Client: The target is the response regulatory domain of DpiA, a transcriptional regulatory protein from Escherichia coli O6:H1: TLLIVEDETPLAEMHAEYIRHIPGFSQILLAGNLAQARMMIERFKPGLILLDNYLPDGRGINLLHELVQAHYPGDVVFTTAASDMETVSEAVRCGVFDYLIKPIAYERLGQTLTRFR

The starting nanobody, numbered sequentially, is: QVQLQESGGGLVQAGGSLRLSCAASGHTVSDLSVGWFRQAPGKEREFVGAISKGRGTTSYADSVKDRFTISRDNAKNTVYLEMNNLKPEDTAVYYCAADAYYIVYATKEDMFDYWGQGTQVTVSS

Modelled complex:
């Protein structure tokens, strides 16, 4: 189960459509803000979370810290803007599976998700 | 609380068509992710297809792809399952299920909190 945390719904749906064709990604959920993401993580326990940093109700890096503190067994792929390299460094120290710089090239996304399998 | 009522089931000849309805109450249907499942006698319940909340992205099990179509009528607060070119192996009780979270793609019944009572579809040869 994959959770996409992204406030731009049409963009998240485009990512989901691409991802569904990769073997092993048949269940895809979308959260538009951090509050929804937290509730969905608790309920659905996704094995992989595609987490954007800038969301309407806060920053994705804060959710990443919460998951690390809680020893959440799922993995995170962090996405952020090219201008946000300090946040990337912080995400790497948290042990994310990978990070991607927006705008996300589908070739890069595919490489990351194929490695996750 | 979301309540779902299926209707439109019945007996149909092989090769025929049938449209099932899933009327929702207690929630706006465009804010629900809705799935269709079916259970044939002696078998486990299986995924048929789904429509996501919001923009209404649809997905289908391989066994029904190109024969079944899911649509949504927001004015009637109802989701439809249009079944064409029906086969005897489509005989089952059909259930609609819904969830308030944004489920873009799903194949598992545990993704859905709310369930209808089911409607029988019987396809004769």
């Amino acid at each position: 189960t994959l959770l996409i945390v992204e406030d731009e719904t049409p963009l998240a749906e485009m990512h989901a459509e691409y991802i569904r064709h990769i073997p092993g990604f048949s269940q895809i959920l979308l959260a538009g803000n951090l509050a929804q993401a937290r509730m969905m993580i608790e309920r659905f326990k996704p094995g992989l979370i595609l987490l954007d940093n800038y969301l309407p109700d806060g920053r994705g890096i804060n959710l990443l810290h919460e998951l690390v503190q809680a020893h959440y067994p799922g993995d995170v792929v962090f996405t952020t803007a090219a201008s946000d390299m300090e946040t990337v460094s912080e995400a790497v120290r948290c042990g994310v599976f990978d990070y991607l710089i927006k705008p996300i090239a589908y070739e890069r996304l595919g490489q990351t998700l194929t490695r996750f399998r | 609380q979301v309540q779902l009522q299926e209707s439109g089931g019945g007996l149909v000849q092989a090769g025929g068509s049938l449209r099932l309805s899933c009327a929702a109450s207690g929630h706006t249907v465009s804010d629900l992710s809705v799935g269709w499942f079916r259970q044939a006698p002696g078998k486990e319940r299986e995924f048929v297809g789904a429509i996501s909340k919001g923009r209404g992205t649809t997905s289908y099990a391989d066994s029904v792809k190109d024969r079944f179509t899911i649509s949504r009528d927001n004015a009637k607060n109802t989701v439809y399952l249009e079944m064409n070119n029906l086969k005897p192996e489509d005989t089952a009780v059909y259930y609609c299920a819904a969830d308030a979270y944004y489920i873009v793609y799903a194949t598992k019944e545990d993704m859905f909190d709310y369930w209808g009572q089911g409607t029988q579809v019987t396809v004769s040869s």

Consultant: Every structure and binding outcome here is a prediction from a modelled interface, not a measurement.

Client: The first candidate changes the binder's CDR3: Y to F at position 101, V to L at 104 and K to E at 108. What happens?

Consultant: Predicted binding is improved, making this the running best. F101 keeps tyrosine's place against the target's M39, M40, R43 and F44, a largely greasy patch. L104 retains the backbone hydrogen bond to target I28 and also reaches E13 and L30, while E108 meets target Q27 as lysine did. The added packing may help, but no change is isolated.

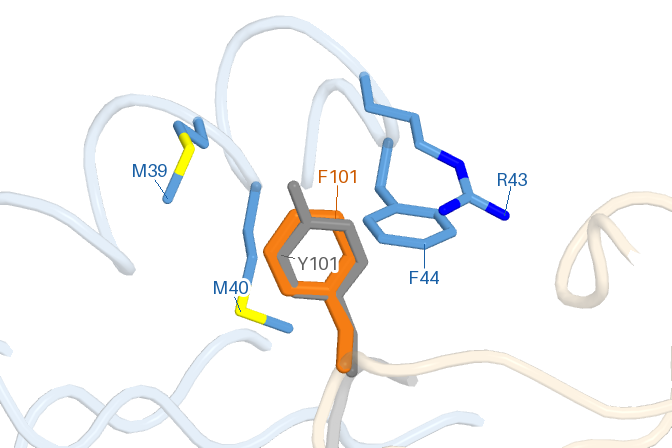
Y to F at 101 beside M39, M40, R43 and F44, with the old side chain gray, the new orange and target residues blue. Each close-up shows one of several predicted models, with close polar atoms joined by dashes; the description keeps to bonds found in a majority of the models.

Client: What about I to L at position 103 and T to S at 107?

Consultant: Predicted affinity rises, and both changes join the running best. Isoleucine touched only the target's L29; leucine, branching farther from the backbone, also reaches F44. S107 preserves threonine's hydrogen bonds to target Q27, so the new hydrophobic contact is the likelier explanation.

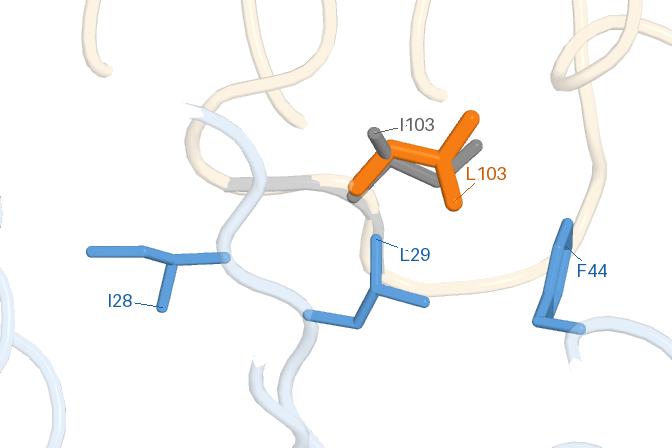
I to L at 103, near target I28, L29 and F44.

Client: And R to K at position 55, D to W at 99 and F to L at 101?

Consultant: This is a much poorer predicted binder, with no reliable placement on the target. The changes disturb salt bridges from R55, in CDR2, to target E13 and from D99 to target R43, along with F101's packing. Their separate effects are unknown.

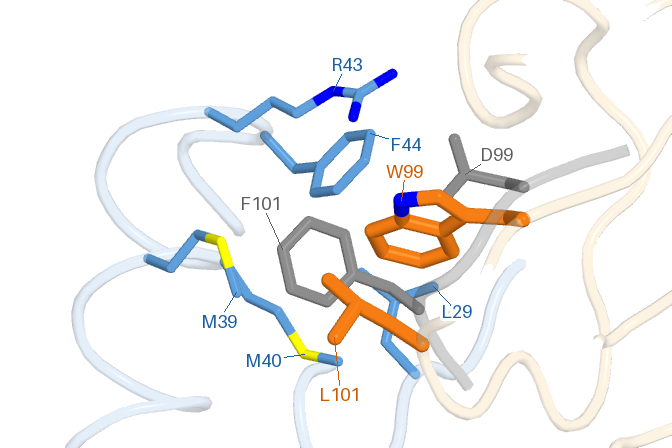
F to L at 101 and D to W at 99, with target M39, M40, R43 and F44.

Client: Suppose we change Y to W at position 102, L to V at 103 and L to Y at 104?

Consultant: Predicted affinity falls sharply. W102 lacks the hydroxyl that hydrogen-bonded to the target's E13, and the shorter V103 misses target F44. Y104 gains a hydrogen bond to target E17, but the binder's Y105 loses its own, suggesting that the neighbors compete for that helix.

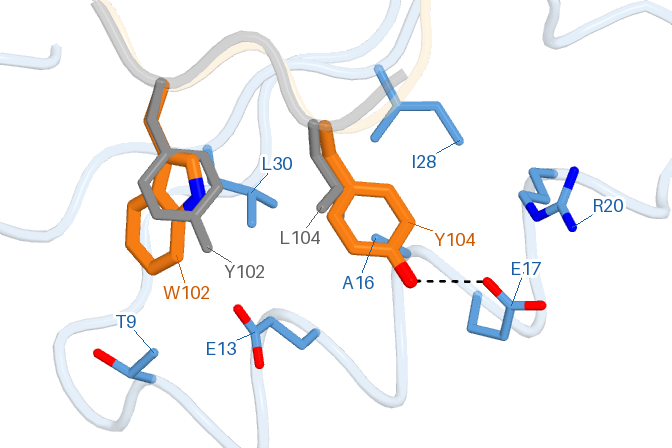
L to Y at 104 and Y to W at 102, with target E13, E17 and L30.

Client: How about F to P at position 101 with Y to W at 102?

Consultant: By the model, it is far less likely to bind, and its position on the target is uncertain. Proline removes the aromatic ring from the target's methionine patch and constrains the backbone, while tryptophan removes the neighboring hydroxyl. Either could be responsible.

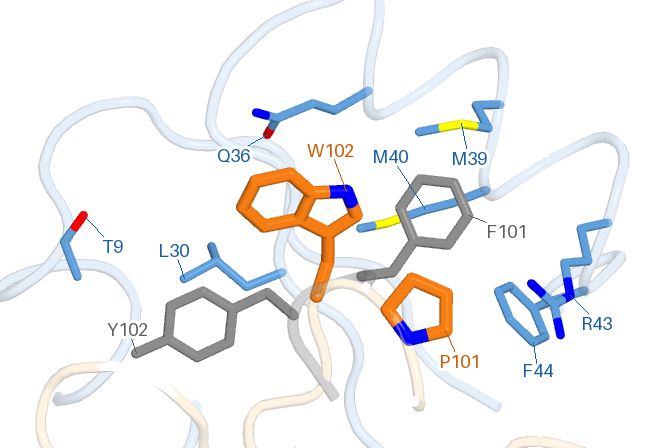
Y to W at 102 and F to P at 101, near target T9, L30, M40 and F44.

Client: What follows from L to F at position 103, Y to V at 105 and F to V at 112?

Consultant: Predicted binding is greatly reduced, and the binder shifts. F103 leaves the target's L29 and F44 for E13, A16 and L30. Y105 had rested on target A16, R20 and I28 and hydrogen-bonded to E17 and I28; valine holds none of these. V112 gives up only a glancing contact with target R43.

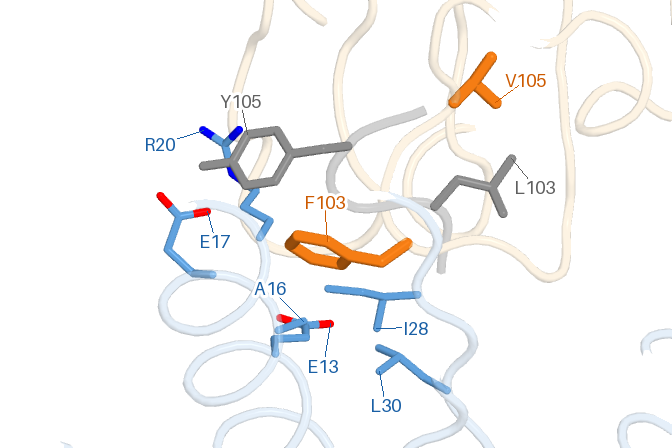
L to F at 103 and Y to V at 105 by target E13, A16 and E17, with the old binder overlaid on the new pose.

Client: And L back to I at position 103, alone?

Consultant: Predicted affinity falls. Isoleucine keeps the target's L29 but loses F44. Since these side chains are the same size and similarly greasy, shape appears to matter here.

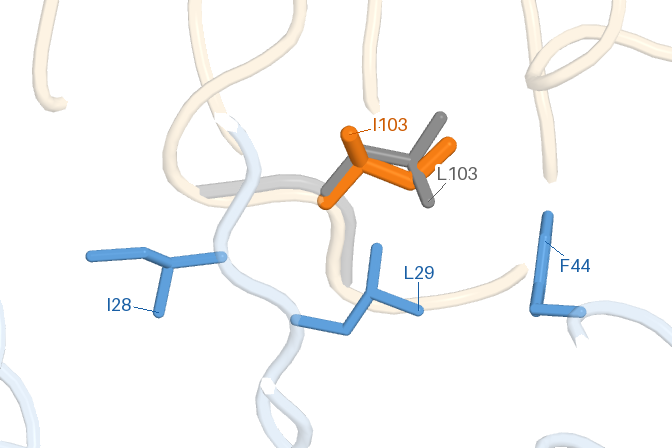
L to I at 103, beside target L29 and F44.

Client: What about D to E at position 99, F to I at 101 and F to W at 112?

Consultant: The candidate is a far poorer predicted binder. E99 keeps the salt bridge to the target's R43, but I101 retains only F44 from phenylalanine's patch, and W112 makes no lasting contact. The binder's L104 also loses its backbone bond to target I28, so lost packing may unsettle the wider loop.

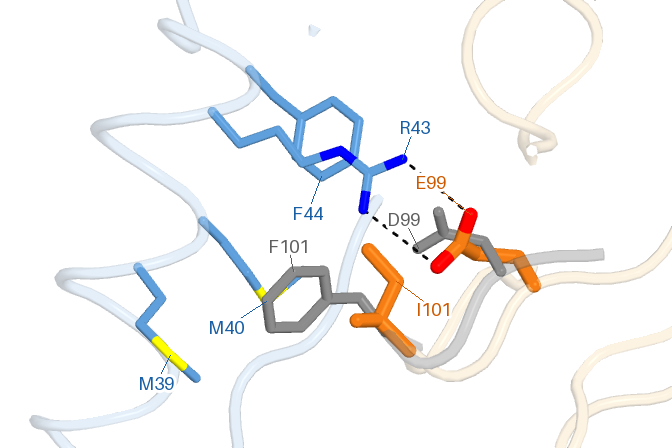
F to I at 101 and D to E at 99, facing target M39, M40, R43 and F44.

Client: How do R to Y at position 55, S to D at 59 and Y to P at 102 fare?

Consultant: Predicted binding is reduced. In CDR2, D59 turns a faint contact with the target's R20 into a salt bridge, but uncharged Y55 merely rests against target E13. P102 keeps the backbone bond to target L30 and touches Q36 and M40, yet loses T9 and the hydrogen bond to E13. The gains apparently cannot offset those losses.

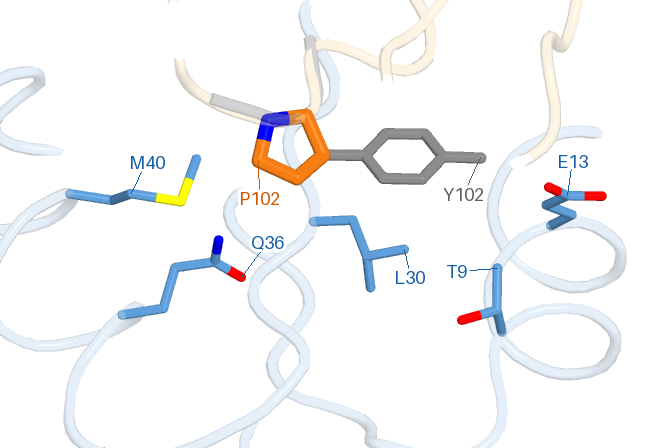
Y to P at 102, among target T9, E13, L30, Q36 and M40.

Client: And K to A at position 53?

Consultant: The model makes this less likely to bind. Neither residue at this CDR2 position steadily touches the target, so direct contacts do not explain it. The effect may be indirect: binder F101 loses target R43, and binder S107 loses its side-chain bond to target Q27.

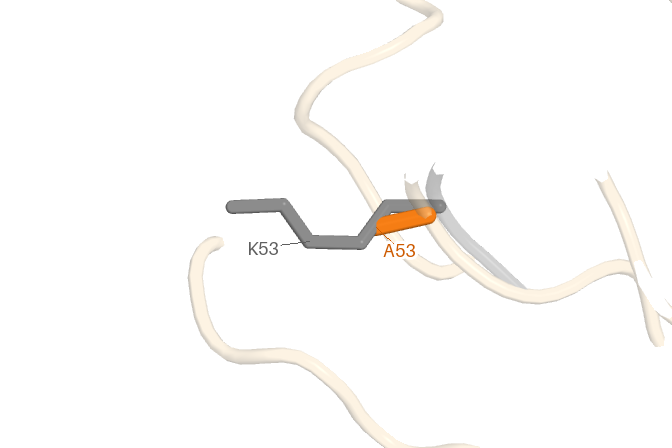
K to A at 53, with no target residue close enough to draw.

Client: What of F to L at position 101, L to V at 103 and E to H at 108?

Consultant: Predicted affinity drops steeply, and no convincing bound arrangement emerges. F101 and L103 both leaned on the target's F44, so shrinking them together plausibly undermines that patch. Replacing E108, which lay against target Q27, could also contribute.

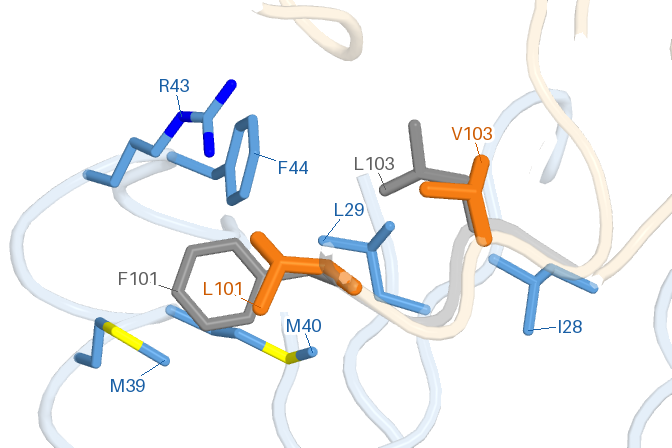
F to L at 101 and L to V at 103, around target L29, M40 and F44.

Client: Suppose we change Y to W at position 102, L to I at 104 and S to A at 107?

Consultant: That gives a much poorer predicted binder. The backbone bonds survive, but W102 loses the hydrogen bond to the target's E13, and A107 the side-chain bond to target Q27. I104 touches target A16 instead of E13. The missing hydroxyls are plausible causes, though neither is isolated.

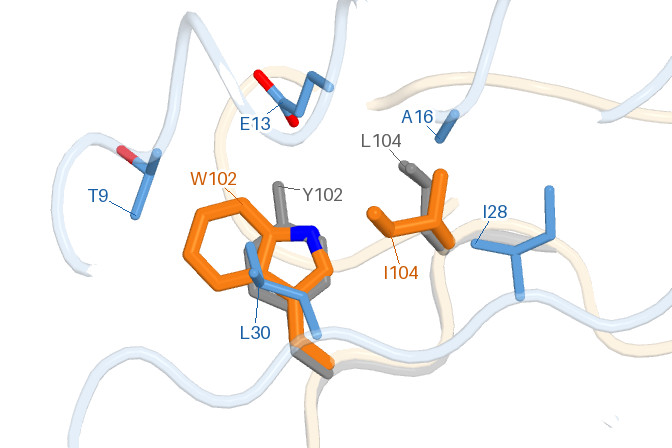
Y to W at 102 and L to I at 104, near target T9, E13, A16 and L30.

Client: What does L to Y at position 103 do?

Consultant: Predicted binding is strongly reduced. Tyrosine still touches the target's L29 and F44, so its own contacts do not explain the drop. Its bulk may displace neighbors, since binder L104 loses target E13 and S107 loses a bond to target Q27.

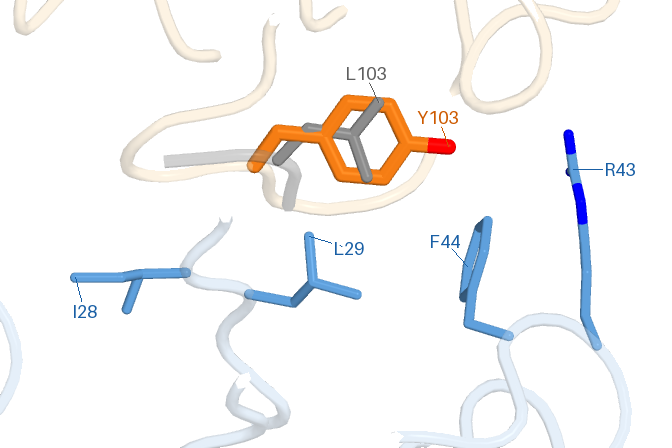
L to Y at 103, with target L29, R43 and F44.

Client: And R to M at position 55, F to L at 101 and Y to S at 105?

Consultant: By the model, binding becomes much less likely, with no dependable docking. Methionine cannot form arginine's salt bridge to the target's E13, leucine lacks F101's ring, and serine is probably too short to span target A16, E17 and R20 as tyrosine did.

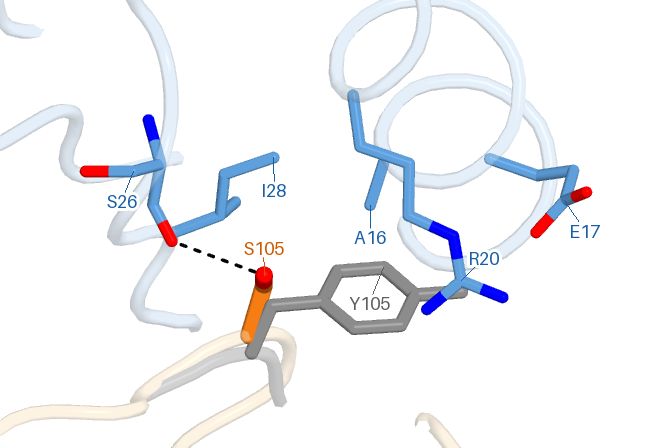
Y to S at 105, by target A16, E17, R20 and I28.

Client: How about L to Q at position 103?

Consultant: Predicted affinity falls a long way. Glutamine keeps the target's L29 but loses F44, and its polar amide probably suits this hydrophobic spot poorly.

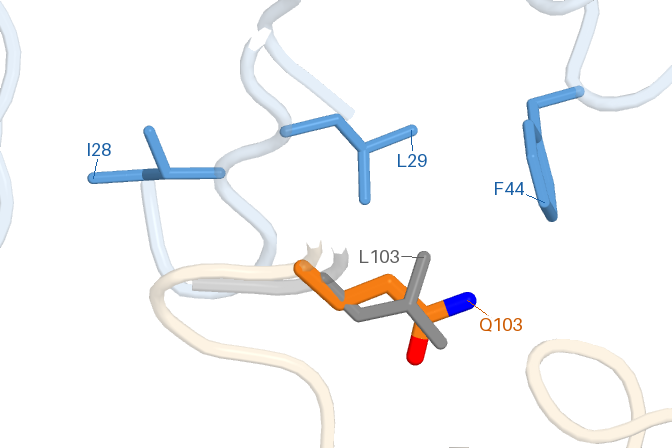
L to Q at 103, near target L29 and F44.

Client: And D to S at position 99?

Consultant: It is a better predicted binder and becomes the running best. Serine gives up the salt bridge to the target's R43 and makes no steady contact. R43 also loses binder F101 and M111, but gains a backbone hydrogen bond with D110 and keeps its salt bridge to D113. With that acid nearby, D99 may be redundant, although the contacts do not clearly explain the gain.

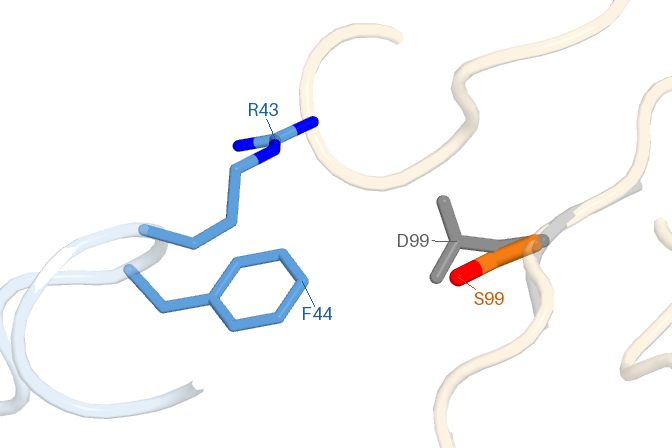
D to S at 99, beside target R43 and F44.

Client: Which design is best overall?

Consultant: That candidate, carrying S99, F101, L103, L104, S107 and E108. Its modelled interface is confident, and its predicted binding is greatly improved over the start. Its sequence is: QVQLQESGGGLVQAGGSLRLSCAASGHTVSDLSVGWFRQAPGKEREFVGAISKGRGTTSYADSVKDRFTISRDNAKNTVYLEMNNLKPEDTAVYYCAASAFYLLYASEEDMFDYWGQGTQVTVSS

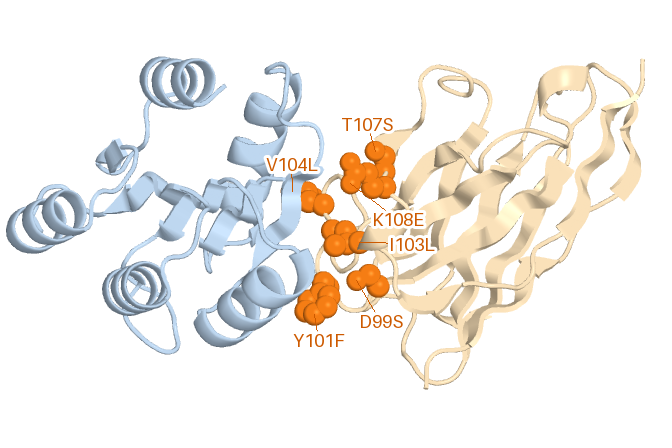
The final complex, with the target pale blue, the binder pale orange and side chains that differ from the start as orange spheres.

Client: What does this target want from a binder?

Consultant: The predictions favor a CDR3 whose backbone pairs with the target's strand at I28 and L30, through positions 102, 104 and 105. They favor phenylalanine at 101 against target M39, M40 and F44, and leucine at 103 against L29 and F44. Along the target's E13 and E17 helix, they favor tyrosines at 102 and 105 for packing and hydrogen bonds, leucine at 104, and arginine at 55 for a salt bridge. A small hydroxyl at 107 suits target Q27, and aspartate at 113 pairs with R43.

The clearest lessons come from single changes: prefer serine to aspartate at 99, keep K53, and avoid isoleucine, tyrosine or glutamine at 103. Nonaromatic residues at 101, tryptophan at 102 and small residues at 105 also look unfavorable, but that evidence comes only from combined changes.